Researcher: The target is a YbjN domain-containing protein from Corynebacterium, possibly a single domain of it: MTDTVTSPVAGPLEPLTQERLEAQLSGLNLQHFRNEEGLTVTAFPGMACFFEFAEIGCKITTRWLGLIESEEDTATVRLRANELNRFMPLVRTHPITRSDNSTIVLLEAPLFAPHGVTDGQLKAMLQFYFSTIHDLQRDLRKTLPHIADEMPPTGGSETTDADTTGTTEA

The starting binder is a nanobody: QVQLAESGGGLVQPGGSLRLSCSASGGFDSIFIVGWYRQAPGKQRELVASIISGGHTYTNYADSVKGRFTISRDNVEKRVYLEMNNLKPEDTAVYYCNARLLFGNYWGQGTQVTVSS

A model of the two together, with the target as the first chain:
């Protein structure tokens, strides 16, 4: 299946604001809220996404919610993150090892818009970011399958009970 | 800093019910996932149930507890509950809550659940 994503980017350049970003999230049917620090938050199975605004843009940070607590798993994810960062340069996989030897994996990207962004551009940037973090999560789940077994299944990729494709056997 | 406290453990007969509670001393509104884990003597710690809250709510359950256990989050009381029904001797373990925020993982000290006839 050929997937060609071409969207005419139309409309005026407007400042990238939290309210405009939230409107785009709503238009994508993504529920969201503002946390106690005022950041916009949304989530998917296995991931929590944060949007932090600055004067010239927005930093998106997604926490992959896999619980990494061993030296072996930390070494594995660090090696894989290095490989992913070589091949997928627009969203960084950032493992951070804490003083308790657990490791947190962040998926990070900036949205720079010092002169504004159209609604079409903003939508396209968000769709790309979300598509990419879902791809990165799939890779992380393959990389650490015992951790993935303890995470919520991702939607759409779950087969129903080895069940039917309707009336036809495969 | 988040400090977690579990409560509600105890001794119960097979088929019985318990409700575990996990409370947080500050930072509750910044917690994105709470998981209940359990560890029996000599065994590895395992996930029991988790709840993600970030607009949508997503839950996950270990196969061994599906249909018997229910995880829920109460943002007014600032607690996460694990309702455990139809308890079996295999459910005997220390139960821990774990809370994950953007930059932190926090564990409670655990509460003992013992299911014996």
């Amino acid at each position: 299946m050929t997937d060609t994503v071409t969207s005419p980017v139309a409309g005026p350049l407007e400042p990238l604001t939290q309210e405009r970003l939230e409107a785009q999230l709503s238009g994508l049917n993504l529920q969201h809220f503002r946390n106690e620090e005022g950041l916009t938050v949304t989530a998917f199975p296995g991931m929590a996404c944060f949007f932090e605004f600055a004067e010239i843009g927005c930093k998106i940070t997604t926490r992959w919610l896999g619980l990494i607590e061993s030296e072996e798993d930390t070494a594995t994810v660090r090696l894989r993150a290095n490989e992913l960062n070589r091949f997928m340069p627009l969203v960084r996989t950032h493992p951070i090892t804490r003083s308790d030897n657990s490791t947190i994996v962040l998926l990070e990207a900036p949205l720079f818009a010092p002169h504004g962004v159209t609604d079409g551009q903003l939508k396209a940037m968000l769709q790309f970011y979300f598509s990419t973090i879902h791809d990165l999560q799939r890779d992380l789940r393959k990389t650490l399958p015992h951790i993935a077994d303890e995470m919520p299944p991702t939607g759409g990729s779950e087969t129903t009970d080895a069940d039917t494709t309707g009336t036809t056997e495969a | 800093q988040v400090q977690l406290a579990e409560s509600g453990g105890g001794l119960v007969q097979p088929g019985g019910s318990l409700r575990l509670s996990c409370s947080a001393s500050g930072g509750f509104d910044s917690i994105f996932i709470v998981g209940w884990y359990r560890q029996a003597p000599g065994k590895q710690r395992e996930l029991v149930a988790s709840i993600i809250s970030g607009g949508h709510t997503y839950t996950n359950y270990a196969d061994s507890v599906k249909g018997r256990f229910t995880i829920s989050r109460d943002n007014v009381e600032k607690r996460v509950y694990l309702e455990m029904n139809n308890l079996k001797p295999e459910d005997t373990a220390v139960y821990y809550c774990n809370a994950r925020l953007l930059f932190g993982n926090y564990w409670g000290q655990g509460t003992q659940v013992t299911v014996s006839s």

How does it sit?

Modeller: All structures and binding outcomes here come from computation, not measurement. Residues are numbered sequentially along each chain, without an antibody scheme. The binder's CDR3 hydrogen-bonds to target R63 and R98. In CDR1, F32 rests against target V41 and A48, and I33 against target L65. CDR2 reaches the target's A43 to P45 stretch, while framework residues meet target L67, E69 and E150.

Researcher: What happens with binder mutations F32Y and G54K?

Modeller: Predicted affinity falls sharply, and the binder cannot be placed reliably. Its F32 loses an assured hydrophobic seat, and G54 its backbone hydrogen bond to target A43. An added hydroxyl or a long lysine may fit poorly here.

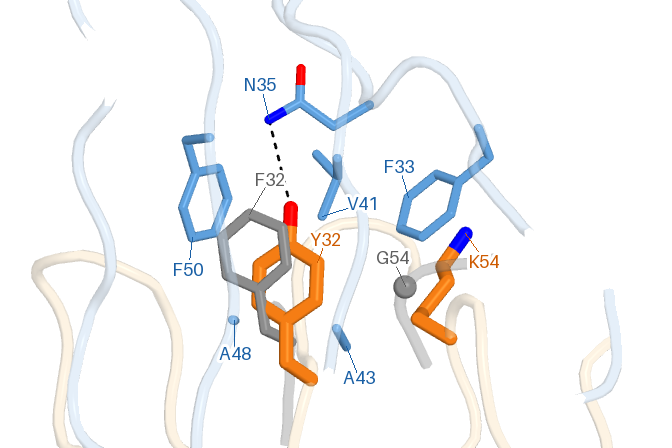
F32Y and G54K near target V41, A43 and A48, with old side chains gray, new ones orange and target residues blue. Only one of the repeated predictions is pictured each time, with dashes for its possible hydrogen bonds; some don't hold up in repeat predictions, and the text doesn't count them.

Researcher: And D29Y in CDR1?

Modeller: Predicted affinity is essentially unchanged. The binder's D29 lies against target E36, another acid. Tyrosine removes that like-charge pairing but only grazes target E36 and F33, perhaps offering little in return. The starting design remains the current lead.

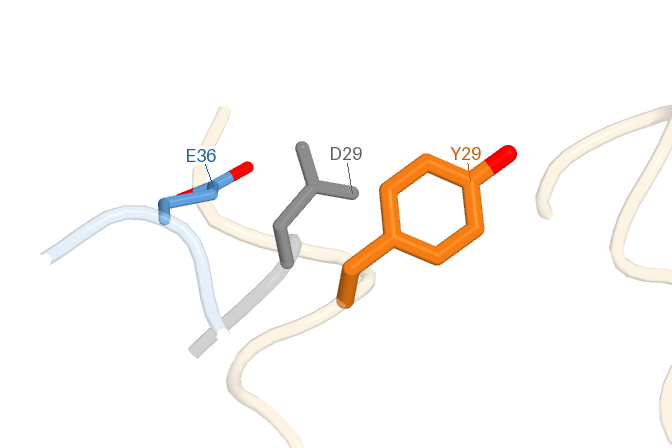
D29Y beside target E36.

Researcher: What about I33P with R100Y?

Modeller: That design is predicted to bind far worse, with no dependable placement. Binder I33 normally contacts target L65, while binder R100 hydrogen-bonds to the L65 backbone and lies along target R63 and L67. Proline could distort CDR1, and tyrosine may not reproduce arginine's reach.

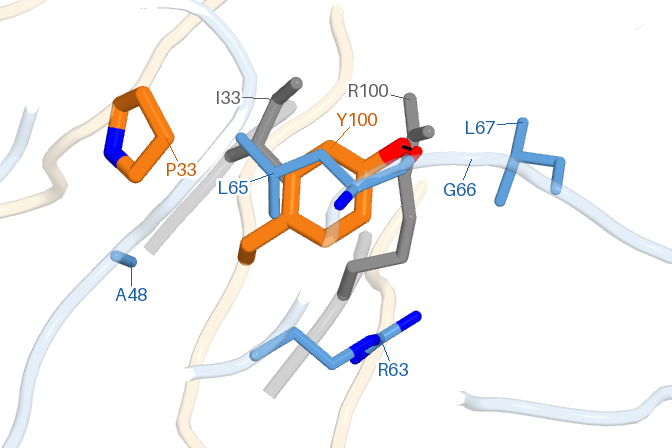
I33P and R100Y near target R63, L65 and L67.

Researcher: How does S53N in CDR2 fare?

Modeller: Predicted affinity increases, making this the current lead. Serine and asparagine both just brush target F33, and binder N60 loses a contact with target M151, so the contacts don't explain the gain.

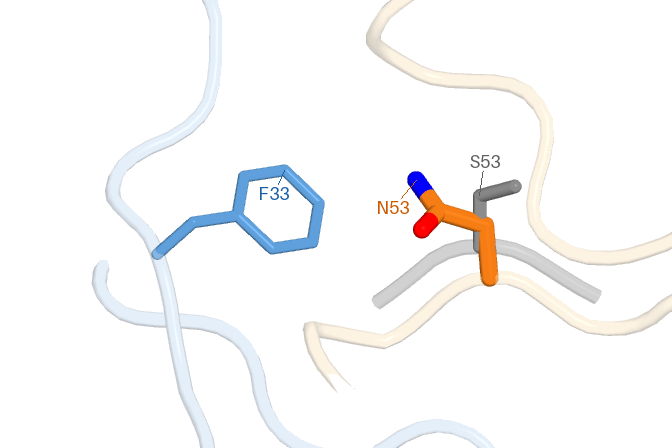
S53N beside target F33.

Researcher: What do N98R and L101W do in CDR3?

Modeller: They are expected to hurt badly, and the binding position becomes uncertain. In the current lead, binder N98 skims target L67 and binder L101 makes a backbone hydrogen bond to target R63. Either larger side chain might disturb the loop.

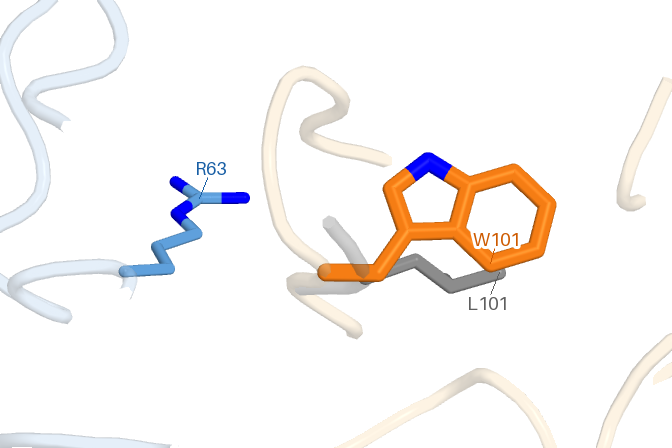
L101W near target R63, with the variant laid onto the earlier design's pose.

Researcher: And D29S with I52L?

Modeller: Predicted affinity rises, and both join the current lead. Binder S29 hydrogen-bonds to target E36, plausibly turning repulsion into attraction. Binder L52 keeps target L65 but trades P152 for A43. Elsewhere, binder L47 gains a backbone hydrogen bond to target E150, and binder F103 loses target I96. Neither mutation can take sole credit.

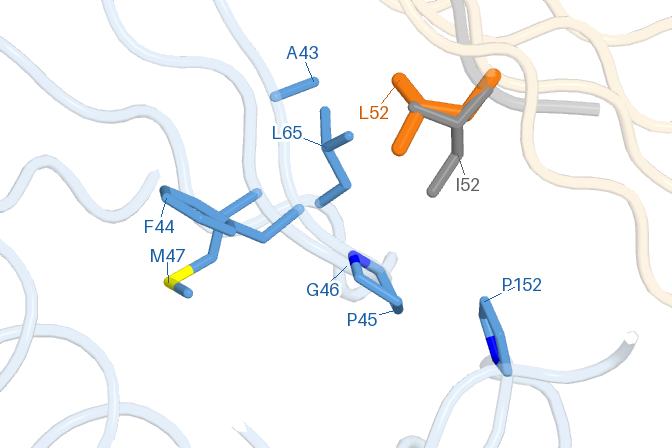
I52L among target A43, L65 and P152.

Researcher: What about L52I with L101G?

Modeller: This pair is predicted to bind worse. Binder I52 swings back from target A43 to P152, and the bond from binder L47 to target E150 disappears. Binder G101 retains the backbone bond to target R63, though glycine may loosen CDR3. Either could be responsible.

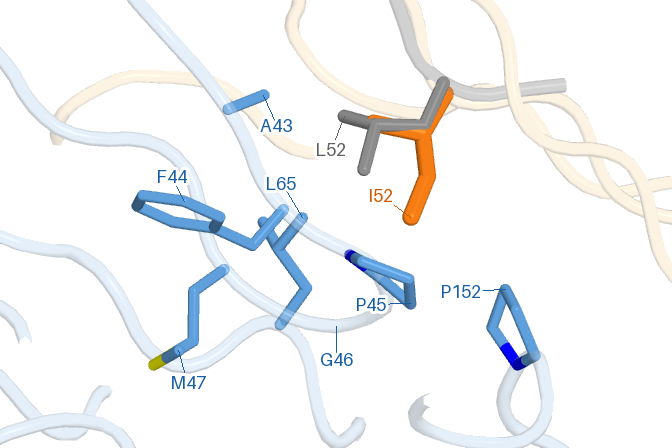
L52I among target A43, L65 and P152.

Researcher: How do G55M and F103W compare with the current lead?

Modeller: Predicted affinity decreases steeply. Like phenylalanine, binder W103 bonds to target R98 through the backbone and touches target L106. Binder M55 only grazes target Q31, much as glycine does. However, binder L52 loses target A43 and L65, and binder L47 its bond to target E150, suggesting that added bulk unsettles other contacts.

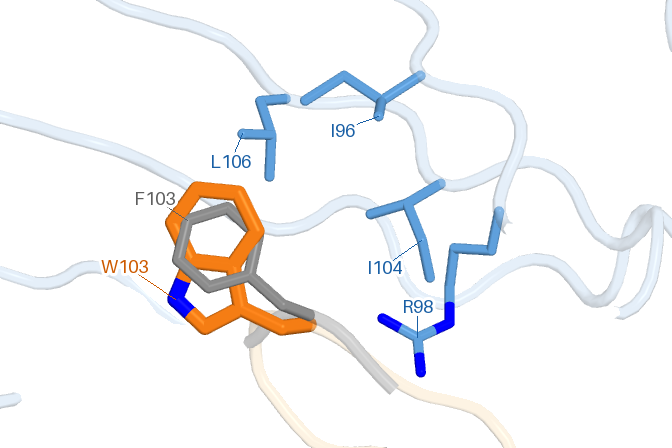
F103W near target I96, R98 and L106.

Researcher: And Y58T with L102I?

Modeller: The design is predicted to bind much worse. Binder Y58 covers target A43, F44 and P45 and hydrogen-bonds to the A43 backbone; the short threonine merely skims target P152. Binder I102 keeps leucine's contact with target F50. Binder L52 also loses its partners, and new contacts elsewhere don't compensate. Losing the tyrosine is the likelier cause.

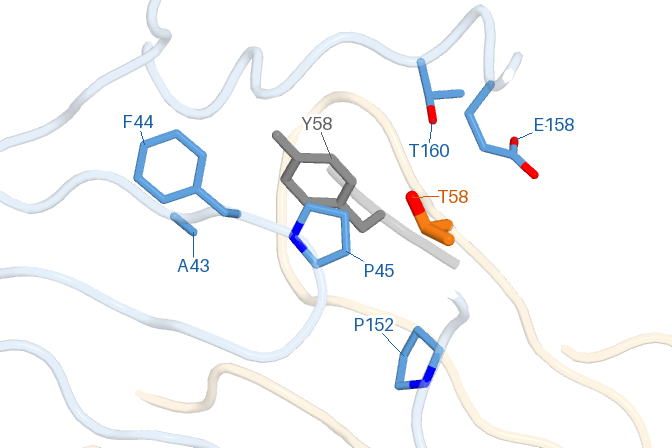
Y58T near target A43, F44, P45 and P152.

Researcher: What happens with T59H and R100M?

Modeller: They are expected to hurt. Neither residue at binder position 59 holds a steady contact. Binder M100 lies against target L65 and L67, but lacks arginine's R63 contact and its hydrogen bond to the L65 backbone. Binder Y58 loses its hydrogen bond too, and a new salt bridge from binder R45 to target E150 apparently isn't enough.

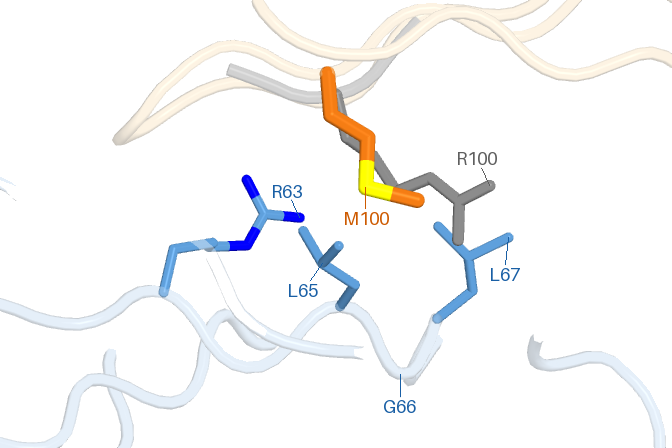
R100M near target R63, L65 and L67.

Researcher: What about F32W with G54R?

Modeller: Predicted affinity falls a long way, and no trustworthy arrangement emerges. In the current lead, binder F32 nestles against target A48 and F50, while binder G54 lightly borders target Q31 to F33 and V41 to A43. As with F32Y and G54K, both residues grow, so crowding is plausible at either.

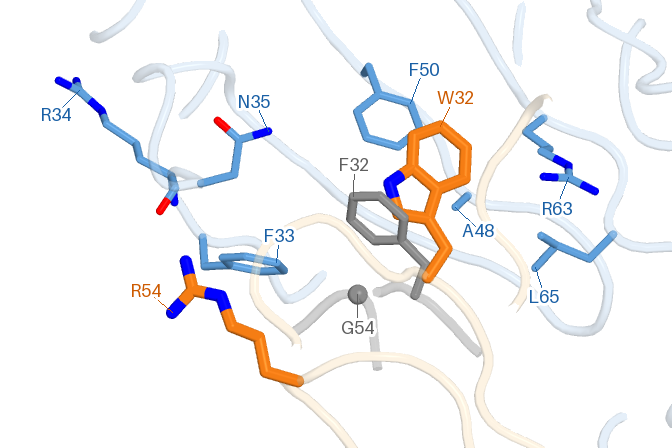
F32W and G54R near target F33, A48 and F50, with the variant laid onto the earlier design's pose.

Researcher: And F103Y with G104D?

Modeller: Predicted affinity increases, so both enter the current lead. Binder Y103 preserves phenylalanine's contacts with target R98 and L106. Binder D104 keeps the backbone bond to target R63 and adds a salt bridge to target R98, while binder L102 gains target T61. An acid suits this arginine-bearing patch, although its contribution isn't isolated.

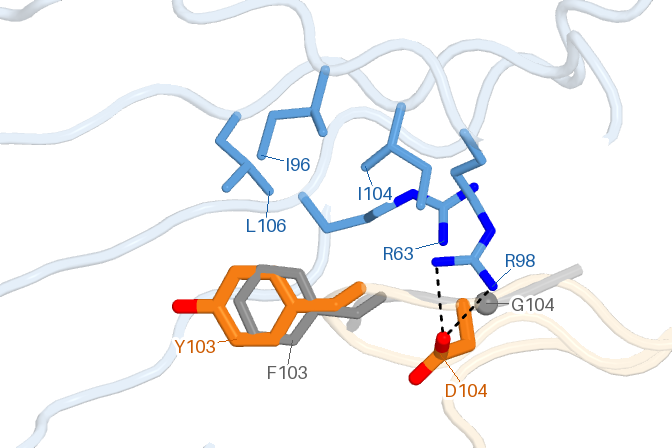
F103Y and G104D near target R63, R98 and L106.

Researcher: How do H56R and L101R fare?

Modeller: They are expected to help, and both are carried forward. Binder R56 touches target Q31 as histidine does, and binder R101 keeps the backbone bond to target R63. Binder G54 loses its bond to target A43, and binder R100 now sits near the like-charged target R63. These contacts don't explain the improvement, though added positive charge might suit an acidic target.

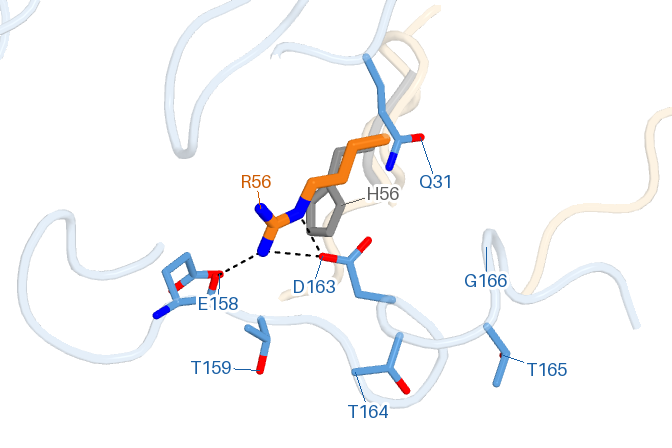
H56R near target Q31, E158 and D163.

Researcher: What do F32N and G55V do?

Modeller: Predicted affinity decreases sharply, and the binder shifts. Its F32 by now contacts target A48, F50, R63 and L65, whereas the smaller, polar asparagine retains only F50. Binder V55 presses against target F33, which glycine only brushes, and binder S30 loses a hydrogen bond to target E37. Lost hydrophobic contact and a displaced CDR2 could both contribute.

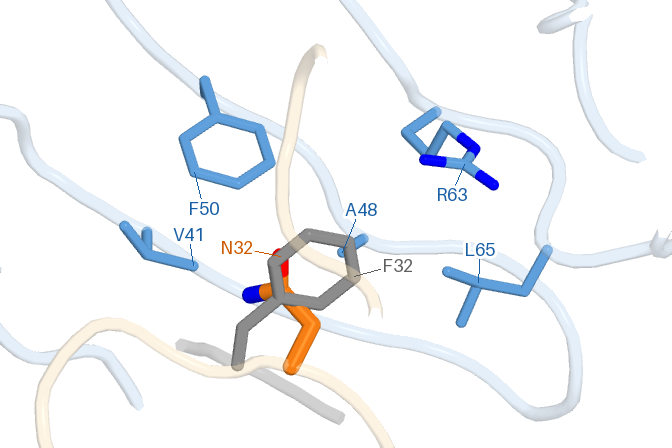
F32N among target A48, F50, R63 and L65.

Researcher: And S29A with R56Y?

Modeller: Predicted affinity falls. Binder A29 touches target E36 but lacks serine's hydroxyl for hydrogen bonding, and binder S30 loses target E37. Binder Y56 keeps target Q31 and bonds to the backbone of target N29, while binder G54 regains target A43. Those gains seemingly don't offset the lost CDR1 bonds or positive charge.

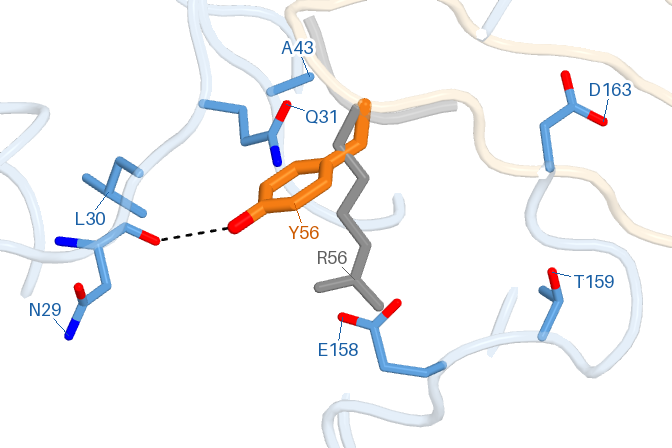
R56Y near target N29 and Q31.

Researcher: What about G55Y with Y58L?

Modeller: This design is predicted to bind worse, in a shifted position. Binder Y55 leans on target F33, but binder L58 makes no lasting contact, giving up tyrosine's hold on target A43 and P45. Binder I33 loses target L65, and binder D104 its backbone bond to target R63. Both mutated positions also feature in earlier setbacks, so the blame stays unassigned.

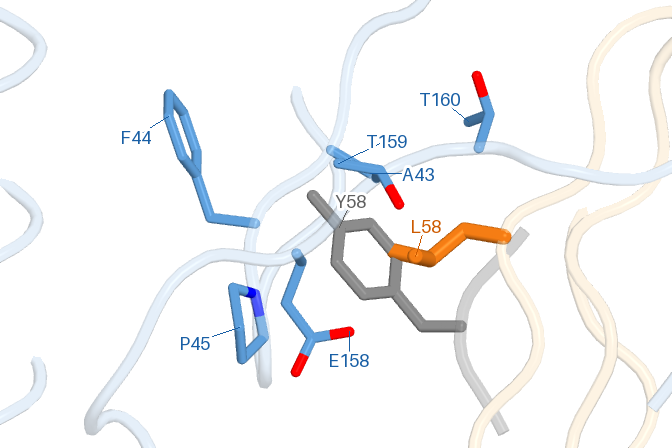
Y58L near target A43, F44 and P45.

Researcher: Which design is best overall?

Modeller: The one carrying D29S, I52L, S53N, H56R, L101R, F103Y and G104D. Its modelled interface is confident, and it is predicted to bind far better than the start: QVQLAESGGGLVQPGGSLRLSCSASGGFSSIFIVGWYRQAPGKQRELVASILNGGRTYTNYADSVKGRFTISRDNVEKRVYLEMNNLKPEDTAVYYCNARRLYDNYWGQGTQVTVSS

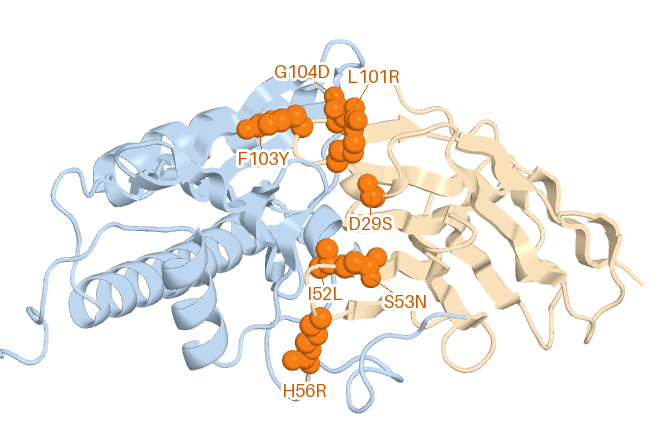
The whole final complex, with the target pale blue, the binder pale orange and side chains that differ from the start as orange spheres.

Researcher: What does this target want from a binder?

Modeller: The predictions favor a hydrophobic center around target A43, A48, F50 and L65, supplied by binder F32, I33, L52 and L102. Binder Y58 adds a ring and a hydrogen bond at target A43 and P45. CDR3 supplies backbone bonds to target R63 and R98, with arginine at binder position 100 bonding to target L65, tyrosine at 103 against target L106, and an acid at 104 facing target R98.

At the edges, they favor small hydrogen-bonding residues at binder positions 29 and 30, opposite target E36 and E37. Asparagine at binder position 53 and arginines at 56 and 101 are also favored, for less clear reasons.

They argue against replacing binder F32, Y58 or R100, and against putting bulk in place of binder G54 or G55. Those warnings all come from paired mutations, so each is less certain for any single position.